The target is ketohydroxyglutarate aldolase: MKTKWLISVKDDAMDLVVKALKEIGVKDVEALDAIGVVVIVPGNHKIADIKKIDGVLSVEEERDISI

The starting antibody Fv, numbered sequentially along each chain: VH: QVQLVQSGAEVKKPGSSVKVSCKASGGDFTIPLWSWVRQAPGQGLEYLGYILEVIGEVRYNQKFKGRVTITADKSTSTAYMELSSLRSEDTAVYYCARAYKSKEDGKDEAYWGQGTMVTVSS VL: DVVMTQSPLSLPVTLGQPASISCRSSQSLLRSNGNTLLYWFQQRPGQSPRRLIYKVSNRSSGVPDRFSGSGSGTDFTLKISRVEAEDVGVYYCMQSFETPHTFGQGTKLEIK

Predicted complex (target, then binder):
Amino acid sequence: MKTKWLISVKDDAMDLVVKALKEIGVKDVEALDAIGVVVIVPGNHKIADIKKIDGVLSVEEERDISI
Amino acid sequence: QVQLVQSGAEVKKPGSSVKVSCKASGGDFTIPLWSWVRQAPGQGLEYLGYILEVIGEVRYNQKFKGRVTITADKSTSTAYMELSSLRSEDTAVYYCARAYKSKEDGKDEAYWGQGTMVTVSS
Amino acid sequence: DVVMTQSPLSLPVTLGQPASISCRSSQSLLRSNGNTLLYWFQQRPGQSPRRLIYKVSNRSSGVPDRFSGSGSGTDFTLKISRVEAEDVGVYYCMQSFETPHTFGQGTKLEIK
Repeated sequence: MKTKWLISVKDDAMDLVVKALKEIGVKDVEALDAIGVVVIVPGNHKIADIKKIDGVLSVEEERDISI
Repeated sequence: QVQLVQSGAEVKKPGSSVKVSCKASGGDFTIPLWSWVRQAPGQGLEYLGYILEVIGEVRYNQKFKGRVTITADKSTSTAYMELSSLRSEDTAVYYCARAYKSKEDGKDEAYWGQGTMVTVSS
Repeated sequence: DVVMTQSPLSLPVTLGQPASISCRSSQSLLRSNGNTLLYWFQQRPGQSPRRLIYKVSNRSSGVPDRFSGSGSGTDFTLKISRVEAEDVGVYYCMQSFETPHTFGQGTKLEIK
């Protein structure tokens, strides 16, 4: 039902990225530290809003991930 | 070097099952998605399904009516595809493919295994 | 299922000349987030497929810049600006907009 976005982060940027996501109002933030990924439910945010956060390497809607 | 190595060729009788493995090595990456695709002799590509481990999502091509099961073992970087109730028309080369984001620069990367021939004959 | 239709199915090309392969989807591949989920793959004789282009126009790593992708909505094109001998093989488009992901029938490129 709710679409998830997967955010890959630079090494040692996890805390900064999670903090920035919460500051712009993303409520559902799950950090997977071991693999450098944050899972969010974006609400009304655009991909561009997330991509411009310092420390973010990539942003993908889960169903857009493909070979 | 990223490498996907699949298990060896199989010869099976109709009604049996086959399980193909695909082991990834090399690379530093995030958000792996494993896909399985098959190719019957002289034919095009047909998608079987995928697993996106990060969120536990598995999707299948419903053409196979629950005969396909896709799993992954993150501790060994290995994915599996099992096809049950085999028929002669399941004779094909089965490919695994893996997509991910590079940890270096977030680039979208995709690689394919060498393929596994599965022959179903009576 | 989304049907992917390629043309031509057979493409004999003179070495050094351009080639163009068309792919049409039975529905729009545009996601509300702005992504268009169309991909191109190359399969050389006796080899596994490899991805050339993802999301319409992005070249995968290691793919020469003579390959380019374009299109929108339901109509897409793969172009090879100057065909080389190593380009012989079958080219497939694929959509990942909905499950199952589906491929076109393939276009066999040959040097004549």

All structures and outcomes here are computed predictions, and none has been confirmed by experiment.

In the first trial, heavy-chain leucine 33 goes to glutamine and heavy-chain isoleucine 55 to leucine. Leu33 rests against target Ile65 and Ser66, and Ile55 against target Val39 and Glu62. Is predicted binding increased, decreased or unchanged?

Result: Increased, and both replacements are carried forward. Gln33 still touches target Ile65 and now hydrogen-bonds to its backbone, while Leu55 keeps the old contacts and also reaches target Leu6. Either the new bond or the fuller nonpolar packing could be responsible.

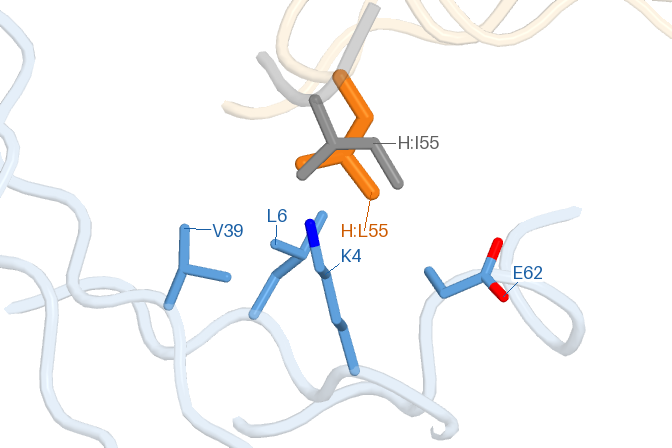
Heavy-chain isoleucine 55 to leucine, with the old side chain gray, the new one orange, and target Lys4, Leu6, Val39 and Glu62 blue. These views use one predicted model apiece and draw its polar contacts as dashes; some don't hold up in repeat predictions, and the text doesn't count them.

Heavy-chain Gln33 bonds to the backbone of target Ile65, and light-chain Arg31 forms salt bridges with target Glu61 and Asp64. Would changing heavy-chain glutamine 33 to methionine and light-chain arginine 31 to glutamine improve on the best design so far?

Result: No, a large setback is predicted. Met33 touches target Ile65 and Ser66 but loses the backbone bond. Gln31 hydrogen-bonds to target Arg63 and Asp64 but has no charge for salt bridges. Either loss may contribute.

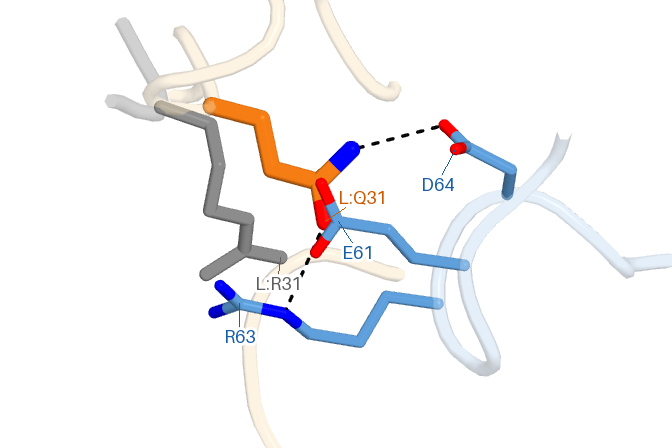
Light-chain arginine 31 to glutamine, beside target Glu61, Arg63 and Asp64.

Say we change light-chain leucine 37 to asparagine, where the leucine lies against target Asp64. Gain, loss or no real change in predicted binding?

Result: Loss. Asn37 hydrogen-bonds to target Asp64, and light-chain Asn35 and Lys55 add contacts with the same residue. Leucine's nonpolar fit may be worth more here than a bond that requires shedding water.

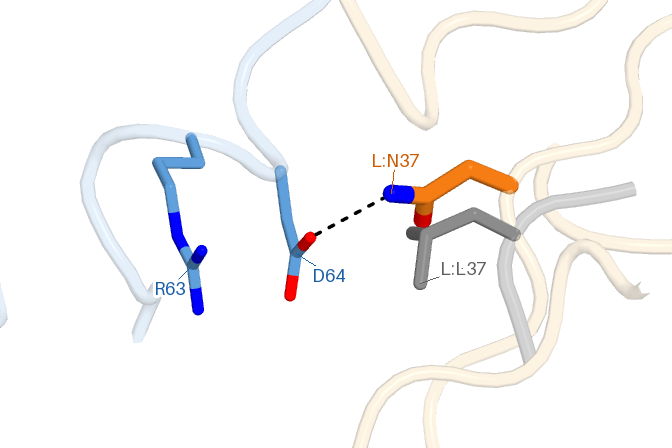
Light-chain leucine 37 to asparagine, near target Arg63 and Asp64.

Light-chain Arg31 pairs with target Glu61 and Asp64, but also sits near the like-charged target Arg63. Does changing light-chain arginine 31 to tyrosine disrupt the association?

Result: Yes, the modelled association is disrupted. Tyr31 lies against target Glu61 and Arg63 and hydrogen-bonds to Glu61, but the arginine's salt bridges vanish, as does the one from light-chain Lys55 to target Glu60. Positive charge here seems worth the nearby repulsion.

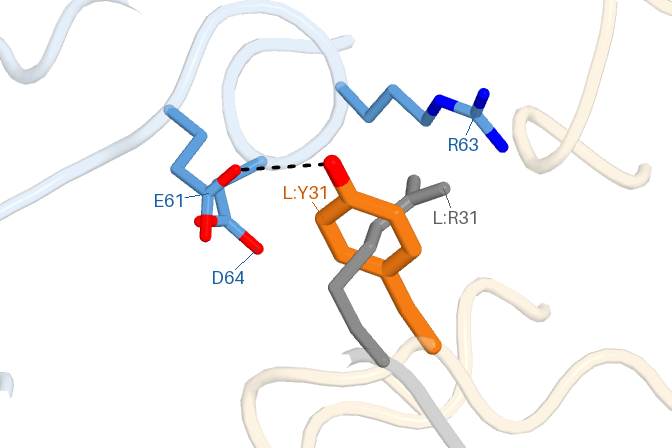
Light-chain arginine 31 to tyrosine, with target Glu61, Arg63 and Asp64.

Heavy-chain Ser102 only grazes target Leu57, and light-chain Ser96 brushes target Arg63, Asp64 and Ser66. Would changing heavy-chain serine 102 to proline and light-chain serine 96 to aspartate hurt how the binder sticks?

Result: Yes, it is predicted to hurt badly. Pro102 makes no lasting contact, Asp96 still only skims the target, and heavy-chain Ala99 and light-chain Tyr39 lose touch with target Ile67. Proline may distort CDR-H3, or the aspartate may be unwelcome near target Asp64.

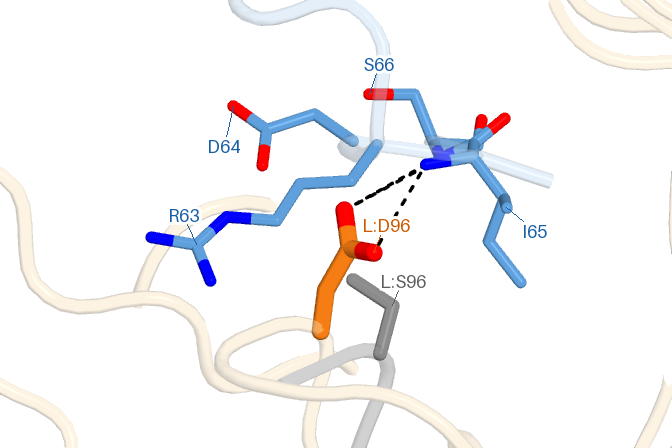
Light-chain serine 96 to aspartate, alongside target Arg63, Asp64, Ile65 and Ser66.

This trial changes heavy-chain isoleucine 31 to tyrosine and light-chain leucine 37 to tyrosine. The old residues touch target Leu6 and Asp64, respectively. Does predicted binding increase, decrease or stay the same?

Result: It decreases sharply. Tyr31 spreads over target Leu6, Val37 and Ile65, while Tyr37 meets target Arg63 and hydrogen-bonds to Asp64. However, light-chain Arg31 loses its salt bridge to that aspartate, and light-chain Asn33 leaves target Ile47. The rings may add contacts at their neighbours' expense.

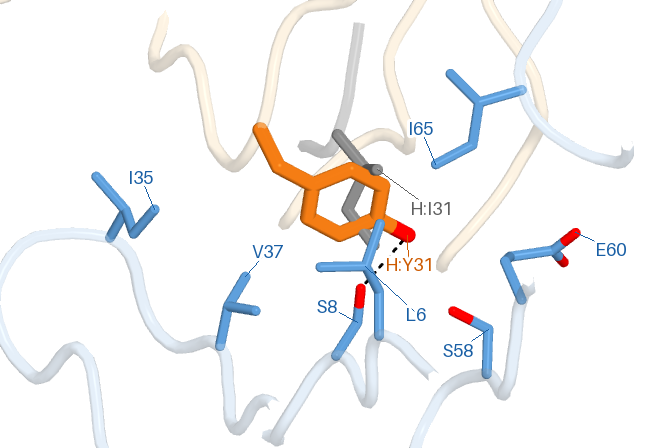
Heavy-chain isoleucine 31 to tyrosine, among target residues including Leu6, Val37 and Ile65.

Heavy-chain Gly106 hardly reaches target Leu57 and Ser58, while heavy-chain Ala110 sits against Ile67, the last residue of the target sequence. Would a variant taking heavy-chain glycine 106 to alanine and alanine 110 to leucine beat the best design so far?

Result: No, it is a major predicted setback. Ala106 settles against target Leu57 and Leu110 still meets target Ile67, but heavy-chain Ser35, Ala97 and Ala99 all lose that isoleucine. The leucine probably overfills the pocket around it, though neither replacement is tested alone.

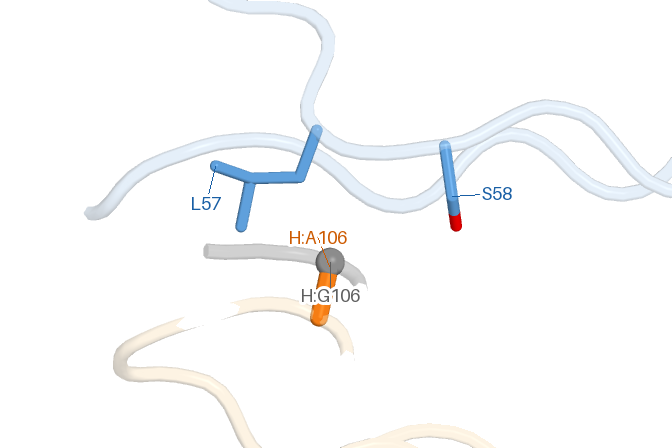
Heavy-chain glycine 106 to alanine, next to target Leu57 and Ser58.

Heavy-chain Ser35 lines the pocket for target Ile67, and heavy-chain Gly106 skirts target Leu57 and Ser58. Suppose we change serine 35 to tryptophan and glycine 106 to phenylalanine. Gain, loss or no real change?

Result: A large loss in predicted binding. Trp35 contacts target Ser66 and Ile67, and Phe106 contacts target Ser8 and Leu57. Meanwhile heavy-chain Gln33 loses its backbone bond, and heavy-chain Leu52 and Leu55 part from target Ile65 and Leu6, respectively. The added bulk likely pushes the target out of position.

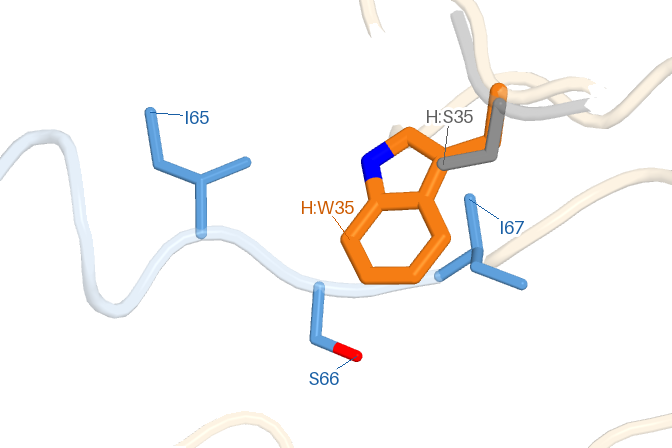
Heavy-chain serine 35 to tryptophan near target Ile65, Ser66 and Ile67, with the old binder overlaid on the new pose.

Heavy-chain Phe29, in CDR-H1, has no consistent contact with the target. Does changing heavy-chain phenylalanine 29 to glycine disrupt the association?

Result: No, association is predicted to improve, and the replacement joins the best design so far. Gly29 makes no consistent contact either, so its contacts do not explain the gain. A more flexible loop might let neighbouring residues settle better.

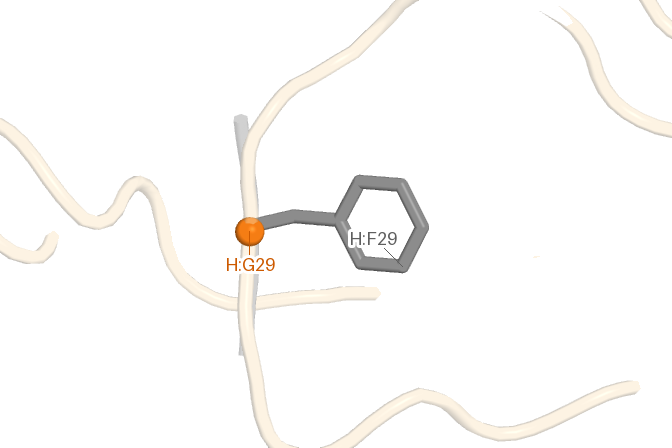
Heavy-chain phenylalanine 29 to glycine, with no target residue close enough to show.

Heavy-chain Ile31 now rests on target Leu6 and Val37, and light-chain Leu37 on target Asp64. Would changing heavy-chain isoleucine 31 to methionine and light-chain leucine 37 to phenylalanine weaken the binder's hold?

Result: Yes, the hold is expected to be much weaker. Met31 reaches target Leu6, Ile7, Ser8 and Ile65 but leaves Val37, and heavy-chain Thr30 loses a hydrogen bond to the backbone of target Ile35. Phe37 stays against target Asp64, which loses its bond to light-chain Asn35. Either replacement may be unsettling its neighbours.

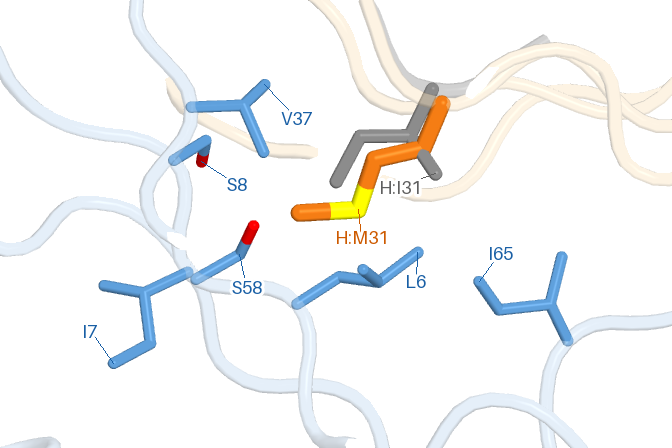
Heavy-chain isoleucine 31 to methionine, among target residues including Leu6, Ile7, Ser8, Val37 and Ile65.

Heavy-chain Leu52, in CDR-H2, leans on target Ile65, while heavy-chain Arg98, in CDR-H3, scarcely meets target Ile67. With leucine 52 to histidine and arginine 98 to isoleucine, is predicted binding increased, decreased or unchanged?

Result: Essentially unchanged, and neither replacement is kept. His52 stays against target Ile65 and also meets Glu62, hydrogen-bonding to its backbone. Ile98 remains at the fringe, and light-chain Arg31 no longer lies against target Glu61. Small gains and losses may cancel.

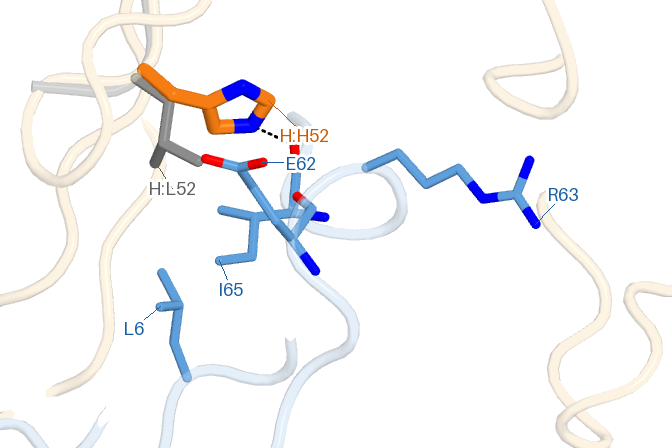
Heavy-chain leucine 52 to histidine, near target Leu6, Glu62, Arg63 and Ile65.

Light-chain Leu37 touches the negatively charged target Asp64. Would changing light-chain leucine 37 to arginine improve on the best design so far?

Result: No, the prediction is a severe setback. Arg37 forms a salt bridge with target Asp64 and bonds to its backbone, yet heavy-chain Thr30 loses its bond to target Ile35 and heavy-chain Ile31 leaves target Val37. The long side chain may shift the target, suggesting that fit matters more here than complementary charge.

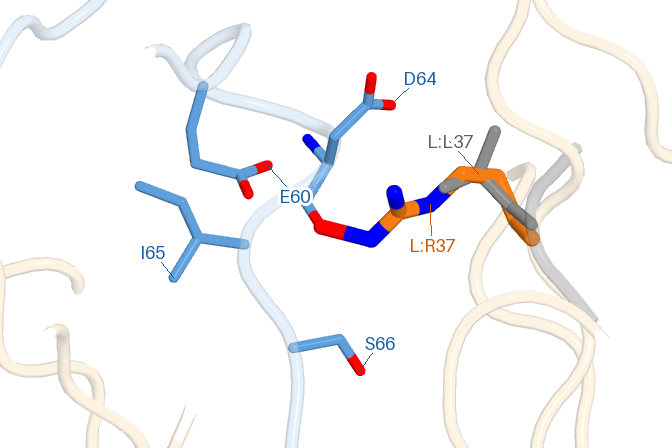
Light-chain leucine 37 to arginine, beside target Glu60, Asp64, Ile65 and Ser66.

Heavy-chain Val54 sits against target Leu6, and light-chain Asn35 hydrogen-bonds to target Asp64. Say we change heavy-chain valine 54 to tryptophan and light-chain asparagine 35 to arginine. Gain, loss or no real change?

Result: A predicted loss. Trp54 trades target Leu6 for Ala34 and Ile35. Arg35 touches target Ile47, bonds to the backbone of Val59 and pairs with Glu60, but it gives up Asp64 and approaches the positive target Lys51. The new contacts may not make up for that repulsion and the ones surrendered.

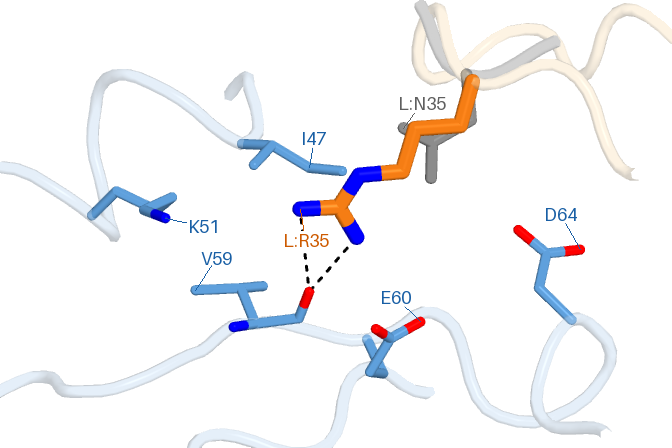
Light-chain asparagine 35 to arginine, with target Ile47, Lys51, Val59, Glu60 and Asp64.

Heavy-chain Leu55 contacts target Leu6, Val39 and Glu62, while light-chain Leu37 meets target Asp64. Does changing heavy-chain leucine 55 to isoleucine and light-chain leucine 37 to alanine disrupt the association?

Result: Yes, the computed association is weaker. Ile55, the starting residue, keeps target Val39 and Glu62 but no longer reaches Leu6, and Ala37 has no lasting contact with the target. Both replacements remove packing, so either could account for the decline.

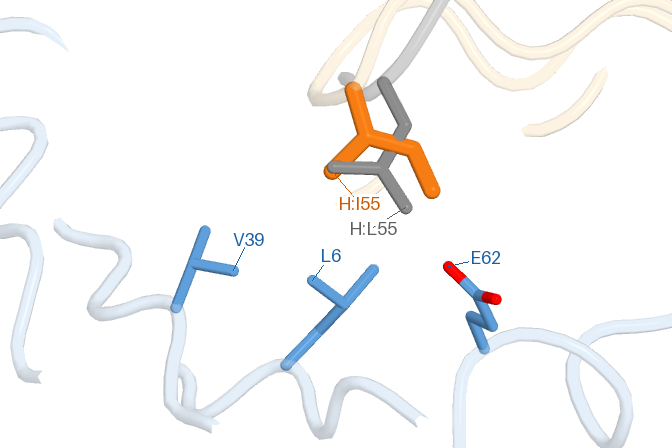
Heavy-chain leucine 55 to isoleucine, next to target Leu6, Val39 and Glu62.

Heavy-chain Tyr100, in CDR-H3, has no regular contact with the target, and light-chain Ser96, in CDR-L3, only brushes target Arg63, Asp64 and Ser66. Would changing tyrosine 100 to glutamate and serine 96 to alanine hurt how the binder sticks?

Result: No, it is predicted to help, and both replacements are kept. Glu100 makes no regular contact either, and Ala96 just grazes target Arg63 and Ser66. The contacts do not explain the gain, which might come from an effect of either replacement on loop shape.

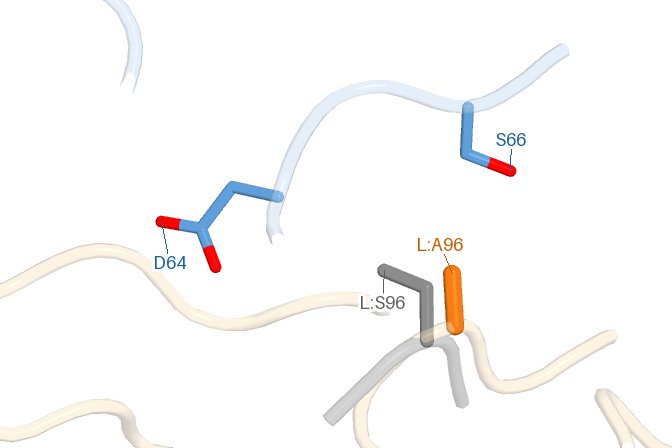
Light-chain serine 96 to alanine, near target Asp64 and Ser66.

The best design overall carries heavy-chain Gly29, Gln33, Leu55 and Glu100 together with light-chain Ala96. It is predicted to bind far better than the starting antibody, and its interface is modelled with confidence.

Its sequence is: VH: QVQLVQSGAEVKKPGSSVKVSCKASGGDGTIPQWSWVRQAPGQGLEYLGYILEVLGEVRYNQKFKGRVTITADKSTSTAYMELSSLRSEDTAVYYCARAEKSKEDGKDEAYWGQGTMVTVSS VL: DVVMTQSPLSLPVTLGQPASISCRSSQSLLRSNGNTLLYWFQQRPGQSPRRLIYKVSNRSSGVPDRFSGSGSGTDFTLKISRVEAEDVGVYYCMQAFETPHTFGQGTKLEIK

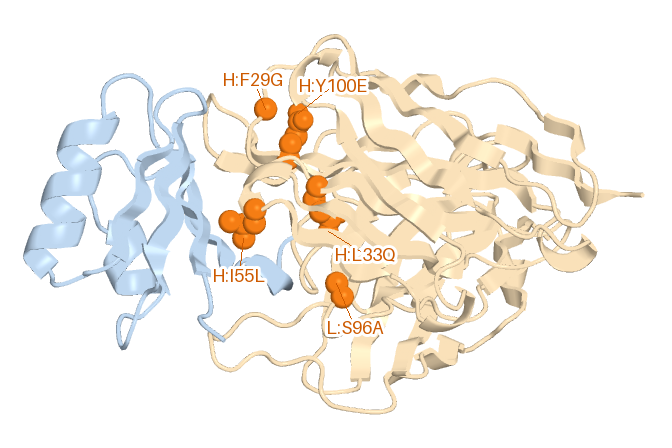
The whole final complex, with the target pale blue, the binder pale orange and the side chains that differ from the start as orange spheres.

What does this target want from a binder? The predictions favor a pocket for target Ile67, lined by the small heavy-chain Ser35, Ala97, Ala99 and Ala110 and walled by heavy-chain Trp112 and light-chain Tyr39, Phe41 and Arg51. Beside it, they favor medium-sized aliphatic side chains at heavy-chain positions 31, 54 and 55, covering target Leu6, Val37 and Val39. Heavy-chain Gln33 bonds to the backbone of target Ile65, and heavy-chain position 52 appears to accept leucine or histidine against the same residue.

For the target's acidic Glu60, Glu61 and Asp64, the favored partners are the positive heavy-chain Lys101 and light-chain Arg31 and Lys55, with hydrogen bonds from light-chain Asn33 and Asn35. Light-chain position 37 does best as leucine among the variants tried, even though it faces an aspartate.

The predictions argue against crowding the Ile67 pocket, removing the charge at light-chain position 31, and adding bulk that gains contacts by displacing existing ones, although much of that evidence comes from paired replacements. They also favor exploring loop positions with little direct contact, such as heavy-chain position 29.